Variants of a nanobody against a glycerol uptake operon antiterminator

The target was the glycerol uptake operon antiterminator regulatory protein from Bacillales.

Target sequence: MSLVDMVESQMIASVTNEEDLKYALESKANIVFLLTGNLMTITNYISQLKKAGKYVFVHLDFIDGISNSKNALTFVAENWKPTGIITTKSHIVKIANEIGLKTIQRIFLLDRSAVSKGIEMVNSCRPNAVEVLPGIMPKIIDQLSTELEFPIIAGGLIDDISEVHQALKSGALAVSSGNPEMWNFDL

Starting nanobody, numbered sequentially along the chain: ELQLVESGGGLVQAGGSLTVSCAASGFTLRFQAMGWSRQAPGKERELVAGITVSGRINYADTVKGRFTISRDNAKNTLYLQMNSLKPEDTAMYYCARFYFVSRGNWEDSYWGQGTQVTVSG

Predicted complex (target, then binder):
């Protein structure tokens, strides 16, 4: 099953703290980005989300104590059993692809140079999707959705439904938000 | 440059079949909700069939069971197979890229020039 086939709701819940996990579990969002947890808690969070029928992507940069080695990522795949991983590190995307984990390359679009470097990075590591931040840049989302052969997820600073619609209209596959109030839109 | 080019329209007898196609360029069709709308003379444009990014399909009640939407991701092309055609299916058929507004409501963000389907008899 490809990542695109998993998108039933175009709103992705980005869980940034333990307290919001319950809101993601109860939400209409069928894809969850897990941006909280540690080596002691992460397996339990993933288990709860998967039992609730969610596809779970773990942001590895956030988890202290995970090395960039193939053995470490194999341990994540076999023991944590996430649907996939999110990272800003393109070499981790390459390793995770080899293992068969679904991969999301996260890029921050701070300036025009970052856009060019982001395109090069993504074309080199070939993730299953690209999460672009901030998500309130329609022109850049349109450019990336046209120029890249990978689906775009618009993330960050999206705080109302009109911003969600603008990102989708610009060609984003889906939108991610850390705000639980956004997680129950019928998308 | 975003472009949707419909083809395959024509004249067909009632009860017949026709396939219309839509070649997309300037974006990857698979990453978008796509569909077909139609506009008959003197009527409002109506959604005929839609396919979500995950592949879930919705049909207008007036065509359900007779029409089949599909896509070929390798060719970046959308199809509408129309069977058991009726004179009331006569319309300009538009390929469209959609986005969701609320609870299953779809708005087209872009549509092509259309292809005419005429059902006689």
């Amino acid at each position: 099953m490809s990542l695109v086939d998993m998108v039933e709701s175009q709103m992705i819940a980005s869980v940034t703290n333990e307290e919001d996990l319950k809101y993601a579990l109860e939400s209409k969002a069928n894809i969850v980005f897990l941006l909280t947890g540690n080596l002691m808690t992460i397996t339990n969070y993933i288990s709860q989300l998967k039992k609730a029928g969610k596809y779970v992507f773990v942001h590895l940069d956030f988890i202290d104590g995970i090395s960039n080695s193939k053995n470490a990522l194999t341990f994540v795949a076999e023991n944590w059993k996430p649907t996939g991983i999110i990272t800003t590190k393109s070499h981790i995307v390459k390793i995770a692809n080899e293992i068969g984990l679904k991969t999301i390359q996260r890029i921050f679009l701070l300036d025009r140079s970052a856009v060019s470097k982001g395109i090069e990075m993504v074309n080199s590591c070939r993730p299953n999707a690209v999460e672009v931040l901030p998500g309130i840049m329609p022109k850049i989302i349109d450019q990336l959705s046209t120029e890249l052969e990978f689906p775009i997820i618009a993330g960050g600073l999206i705080d109302d439904i009109s911003e969600v619609h603008q990102a989708l209209k610009s060609g984003a596959l889906a939108v991610s938000s850390g705000n639980p109030e956004m997680w129950n839109f019928d998308l | 440059e975003l472009q949707l080019v419909e083809s395959g329209g024509g004249l067909v007898q009632a009860g017949g079949s026709l396939t219309v196609s839509c070649a997309a360029s300037g974006f990857t069709l698979r990453f978008q909700a796509m569909g077909w709308s139609r506009q008959a003379p003197g009527k409002e444009r109506e959604l005929v069939a839609g396919i979500t990014v995950s592949g879930r399909i919705n049909y207008a009640d007036t065509v359900k069971g007779r029409f089949t939407i599909s896509r070929d991701n390798a060719k970046n092309t959308l199809y509408l197979q129309m069977n058991s055609l009726k004179p009331e299916d006569t319309a300009m058929y538009y390929c469209a890229r959609f986005y969701f507004v609320s609870r299953g409501n779809w708005e087209d963000s872009y549509w092509g020039q259309g292809t005419q389907v005429t059902v006689s008899g």

Nothing was measured in a lab, so every structure and effect below is a computer prediction.

Round 1 tried F31W+S54G on the starting design, and computed binding went down. The nanobody's F31, in CDR1, had rested against target V4, E149, F150 and P151, while its S54, in CDR2, only grazed target V4, D5 and V7. The variant could not be placed reliably. Tryptophan may have been too big for that largely nonpolar patch, but glycine could also have loosened CDR2.

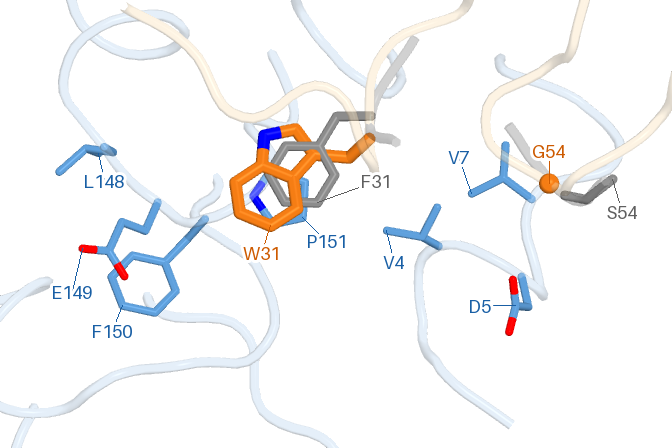
F31W+S54G near target V4, D5, V7 and E149 to P151, with old side chains gray, new ones orange and target residues blue. These views use one predicted model apiece and draw its polar contacts as dashes; the discussion ignores those that don't recur across predictions.

In round 2, R97Q+Y99E was predicted to be harmful. In CDR3, R97 had hydrogen-bonded to the backbone of target K169, and Y99 had lain against H165, L168 and K169 on a target helix. No dependable binding mode emerged. The shorter glutamine may have fallen short of the backbone, and glutamate lacks tyrosine's broad packing face.

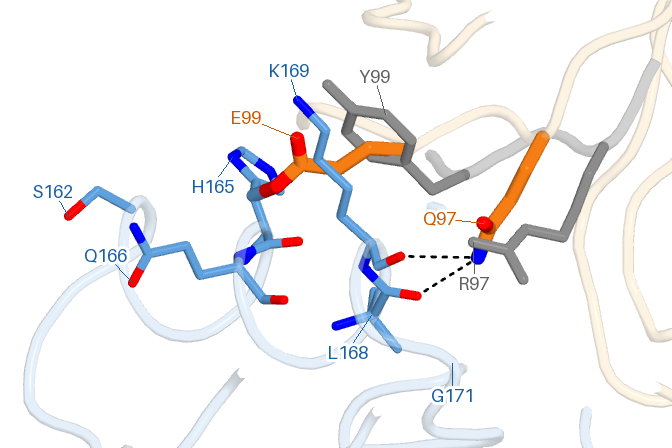
R97Q+Y99E beside target H165, L168, K169 and G171.

Round 3, F100L+S109E, was disfavored by the calculation. In CDR3, F100 had touched target L187 and made a backbone hydrogen bond to target H165, while S109 sat against target K169. A glutamate near a lysine might look attractive, but the modelled complex was too uncertain to show a salt bridge or reveal which change was responsible.

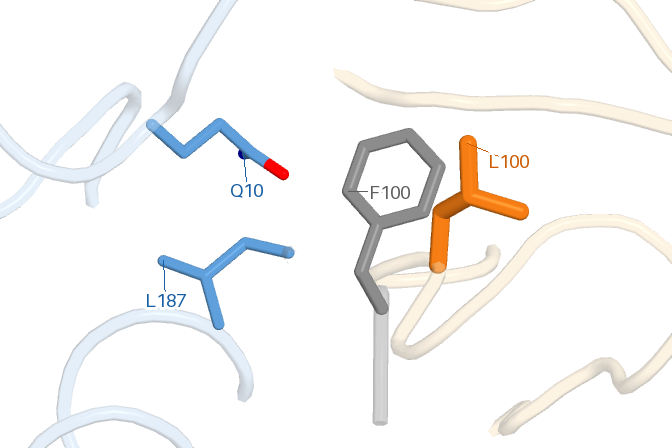
F100L with target Q10 and L187.

Round 4 tested S54W alone, and predicted binding fell. The nanobody's serine had only brushed target V4, D5 and V7, and with tryptophan there was no trustworthy placement. Light contact need not mean spare room, and the large ring probably crowded the target's N-terminal segment.

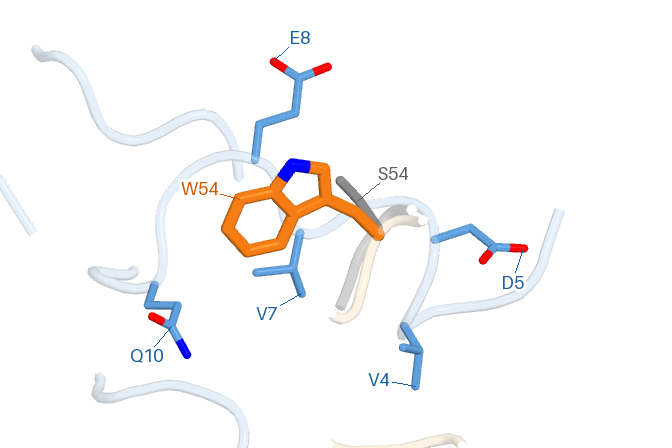
S54W near target V4, D5, V7, E8 and Q10.

S54L, in round 5, was also predicted to be harmful. The serine's light contacts again gave way to an uncertain complex. Leucine is smaller than tryptophan, but both add bulk and remove a hydroxyl, which suggests that this CDR2 position suited a small polar residue.

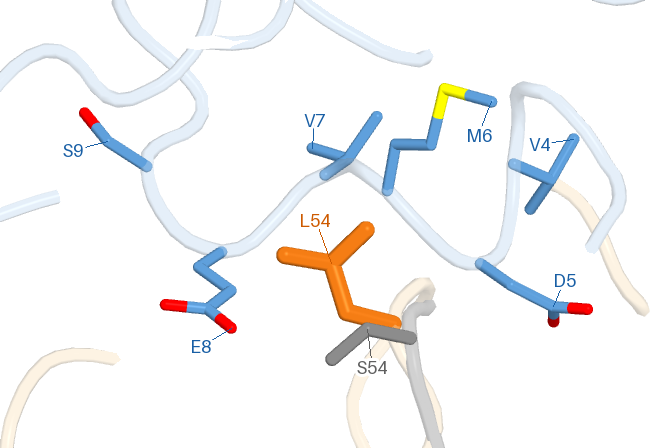
S54L laid onto the earlier design's pose, beside target V4 to S9.

Round 6 made the single change Y99Q, and computed binding dropped. The CDR3 tyrosine had covered target H165, L168 and K169, whereas the glutamine variant found no convincing position. Glutamine can still form hydrogen bonds, so the likelier loss was the flat ring lying along the helix.

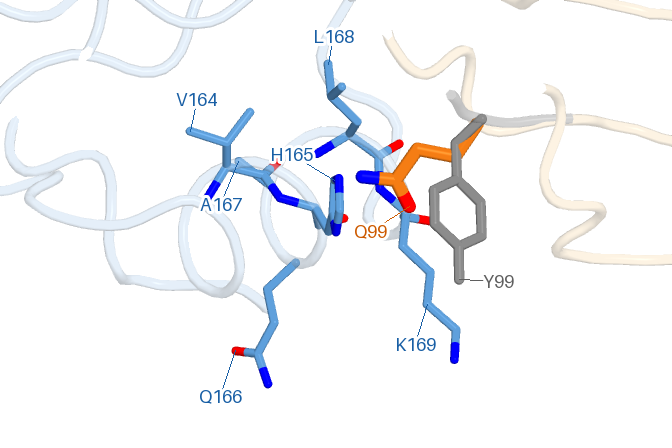
Y99Q overlaid on the earlier design's pose, with target V164 to K169.

The calculation disfavored round 7's Y99Q+R103K as well. Besides removing that ring, it replaced the CDR3 arginine that had formed a salt bridge with target D186. Lysine kept the charge, but the structure was too doubtful to show whether the bridge survived. Y99Q could have been enough to explain the result, and the starting design remained the current lead.

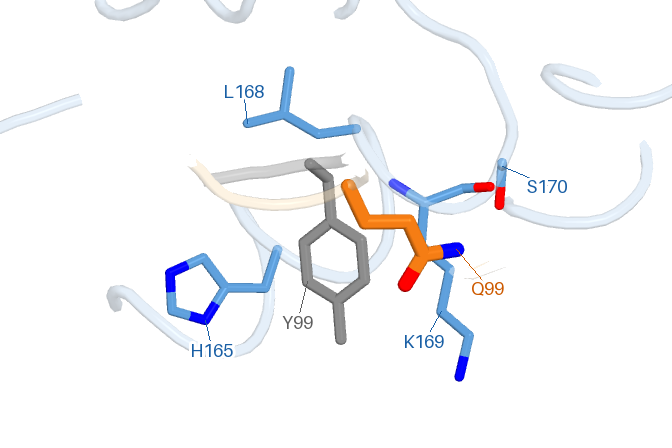
Y99Q superimposed on the earlier design's pose, near target H165, L168, K169 and S170.

Round 8 tried V53A, and computed binding went up sharply. In CDR2, valine had pressed against target V7 and L173, while alanine only skimmed target V4, D5 and L173. The nanobody's R56 also gained a hydrogen bond to the backbone of target E8. Plausibly the branched valine had held the loop away, and a methyl group let it settle. This variant became the current lead.

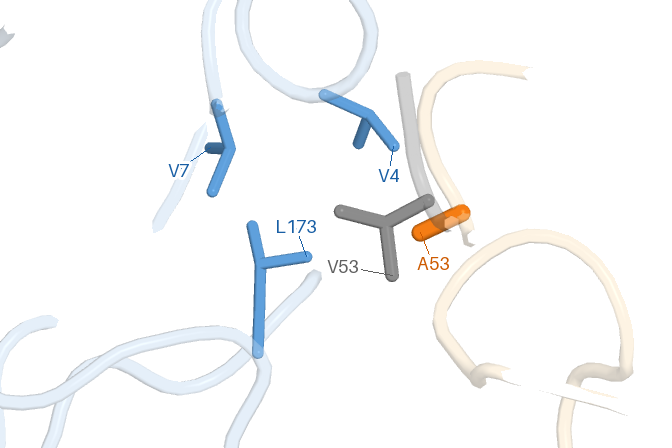
V53A among target V4, V7 and L173.

Round 9 added F98Y+G104D, which was predicted to be helpful. Neither CDR3 position made a lasting contact with the target before or after, so the contacts did not explain the gain. An effect on loop shape was possible, though neither change was tested alone. Both were carried forward.

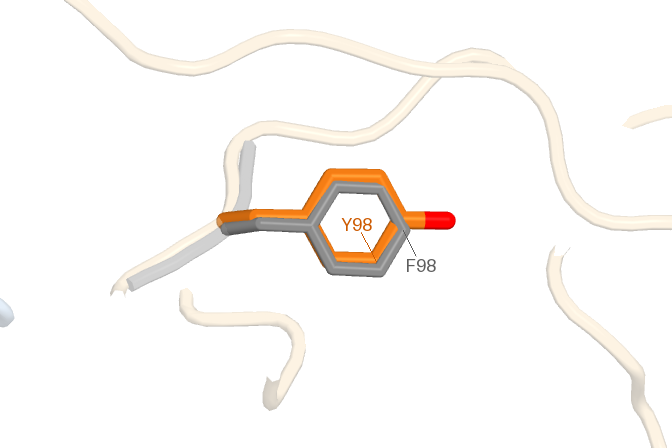
F98Y, with no target residue close enough to be drawn.

In round 10, G26P+R103N lowered computed binding and was dropped. In CDR1, proline made fuller contact with target T146 than glycine had. In CDR3, asparagine kept the packing and backbone-to-backbone hydrogen bond with target D186 but lost the salt bridge, while the nanobody's F100 gained contact with target Q10. The lost charge or proline's restricted backbone may have outweighed the extra packing.

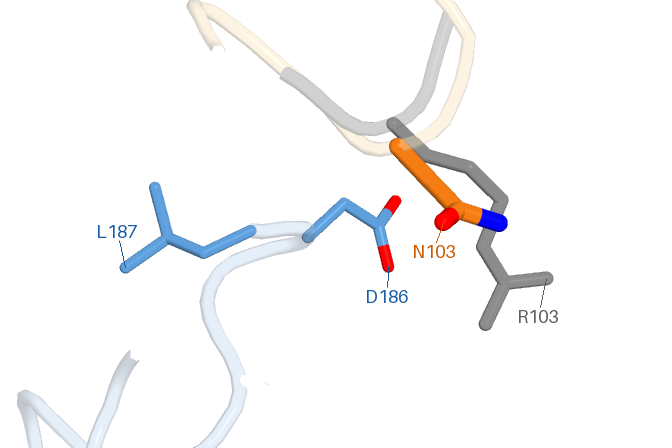
R103N beside target D186 and L187.

Round 11, F31P+S109N, was strongly disfavored by the calculation. The nanobody's F31 had been seated on target V4, E149, F150 and P151, whereas its S109 by now hardly reached target K169. The variant had no reliable bound arrangement. Proline was the likelier cause, since it removes the aromatic ring and constrains CDR1, but the two changes were not separated.

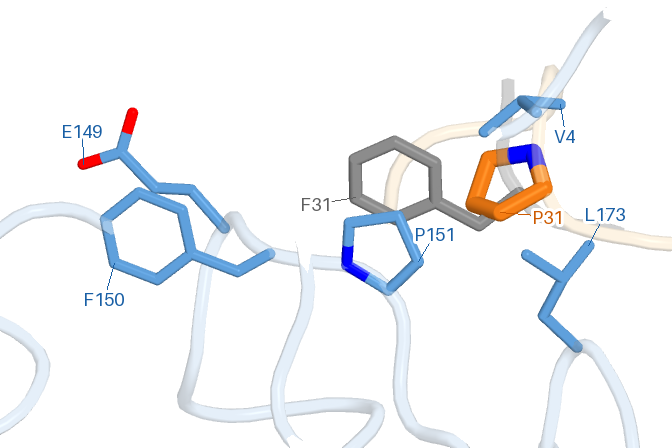
F31P with target V4, E149, F150, P151 and L173.

Round 12 tested A53M, which was predicted to be harmful. Methionine reached target Q10 and L173, making firmer contact than alanine had, but the neighboring nanobody residue S54 lost its hydrogen bond to the backbone of target V7. As with valine, bulk here seemed to cost CDR2 its close approach. The current lead kept alanine.

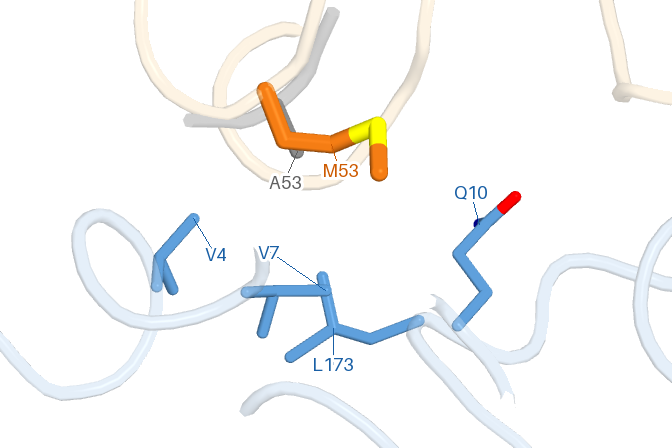
A53M among target V4, V7, Q10 and L173.

Round 13 combined F100L+N105S, and the calculation favored it, making it the current lead. Like the phenylalanine just before it, the CDR3 leucine only brushed target Q10, H165, L168 and L187, and position 105 had no persistent contact either way. The nanobody's R103 even lost its salt bridge to target D186, so the contacts did not account for the gain. F100L had been part of a disfavored pair in round 3, but both its partner change and the background differed.

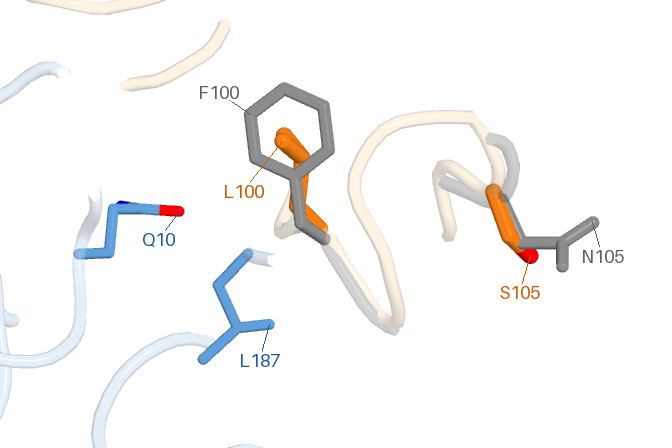
F100L+N105S with target Q10 and L187.

With Q32Y+V101M in round 14, computed binding went down. Tyrosine in CDR1 preserved glutamine's packing and hydrogen bond to the backbone of target G171, and methionine in CDR3 preserved valine's packing and backbone hydrogen bond with target H165. The losses came elsewhere: the nanobody's R97 no longer bonded to the backbone of target K169, and its Y99 came off target H165. One or both larger side chains may have nudged CDR3 away from the helix.

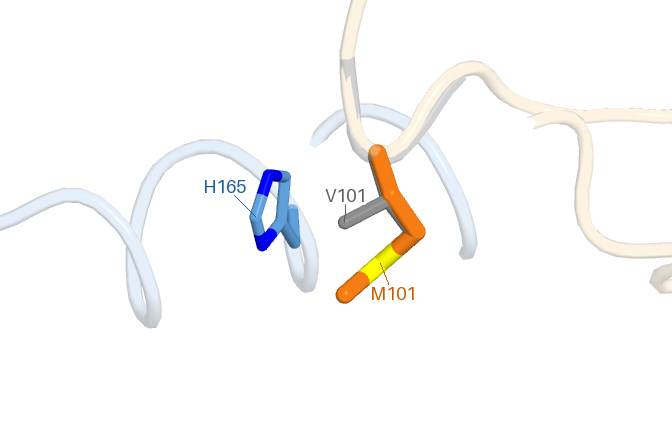
V101M next to target H165.

Round 15 tried Q32R on the same lead, and it was predicted to be harmful. Arginine still touched target G171 but lost the hydrogen bond to its backbone, and the nanobody's R97 and Y99 lost the same contacts as in round 14. That repeated pattern suggests that a larger residue at position 32 disturbed how CDR3 met the helix.

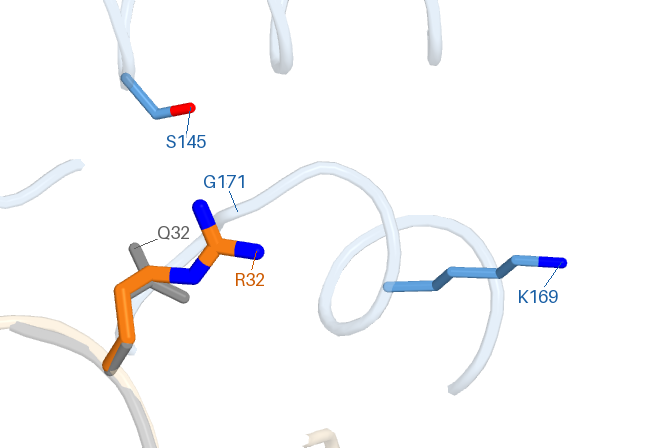
Q32R near target S145, K169 and G171.

The best design overall came from round 13 and carried V53A+F98Y+F100L+G104D+N105S. It had a confidently modelled interface, and its predicted binding was far better than that of the start.

Final sequence: ELQLVESGGGLVQAGGSLTVSCAASGFTLRFQAMGWSRQAPGKERELVAGITASGRINYADTVKGRFTISRDNAKNTLYLQMNSLKPEDTAMYYCARYYLVSRDSWEDSYWGQGTQVTVSG

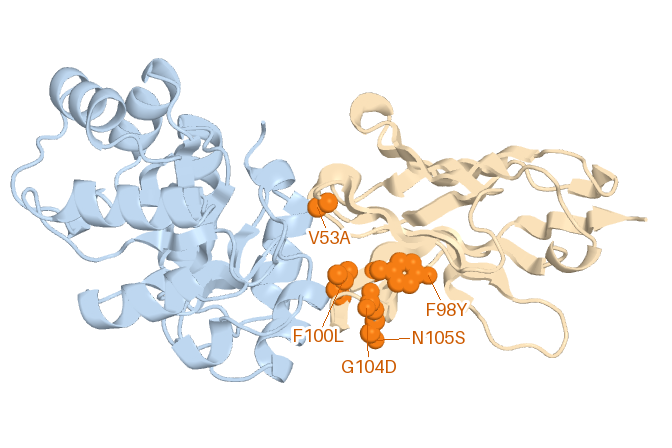
The whole final complex, with the target pale blue, the nanobody pale orange and side chains that differ from the start as orange spheres.

Against this target, the predictions favored a binder that used all three CDRs. In CDR1, that meant phenylalanine at 31 on target V4 and E149 to P151, and glutamine at 32 bonding to the backbone of target G171. R30, which was never varied, met target S2, V4 and D5. In CDR2, they favored small residues: alanine at 53, which gave the one large computed gain, and serine at 54, bonding to the backbone of target V7. In CDR3, they favored an aromatic Y99 on target H165, L168 and K169, supported by R97 and V101 along the same helix. R103 stayed against target D186, although its salt bridge appeared dispensable.

The clearest things to avoid, by these predictions, were bulk at binder positions 53 and 54, arginine at 32 and glutamine in place of Y99. Proline at 26 or 31 and tryptophan at 31 also deserve caution, though each was disfavored only as part of a pair. Extra packing did not raise computed binding where it cost a hydrogen bond to the target's backbone.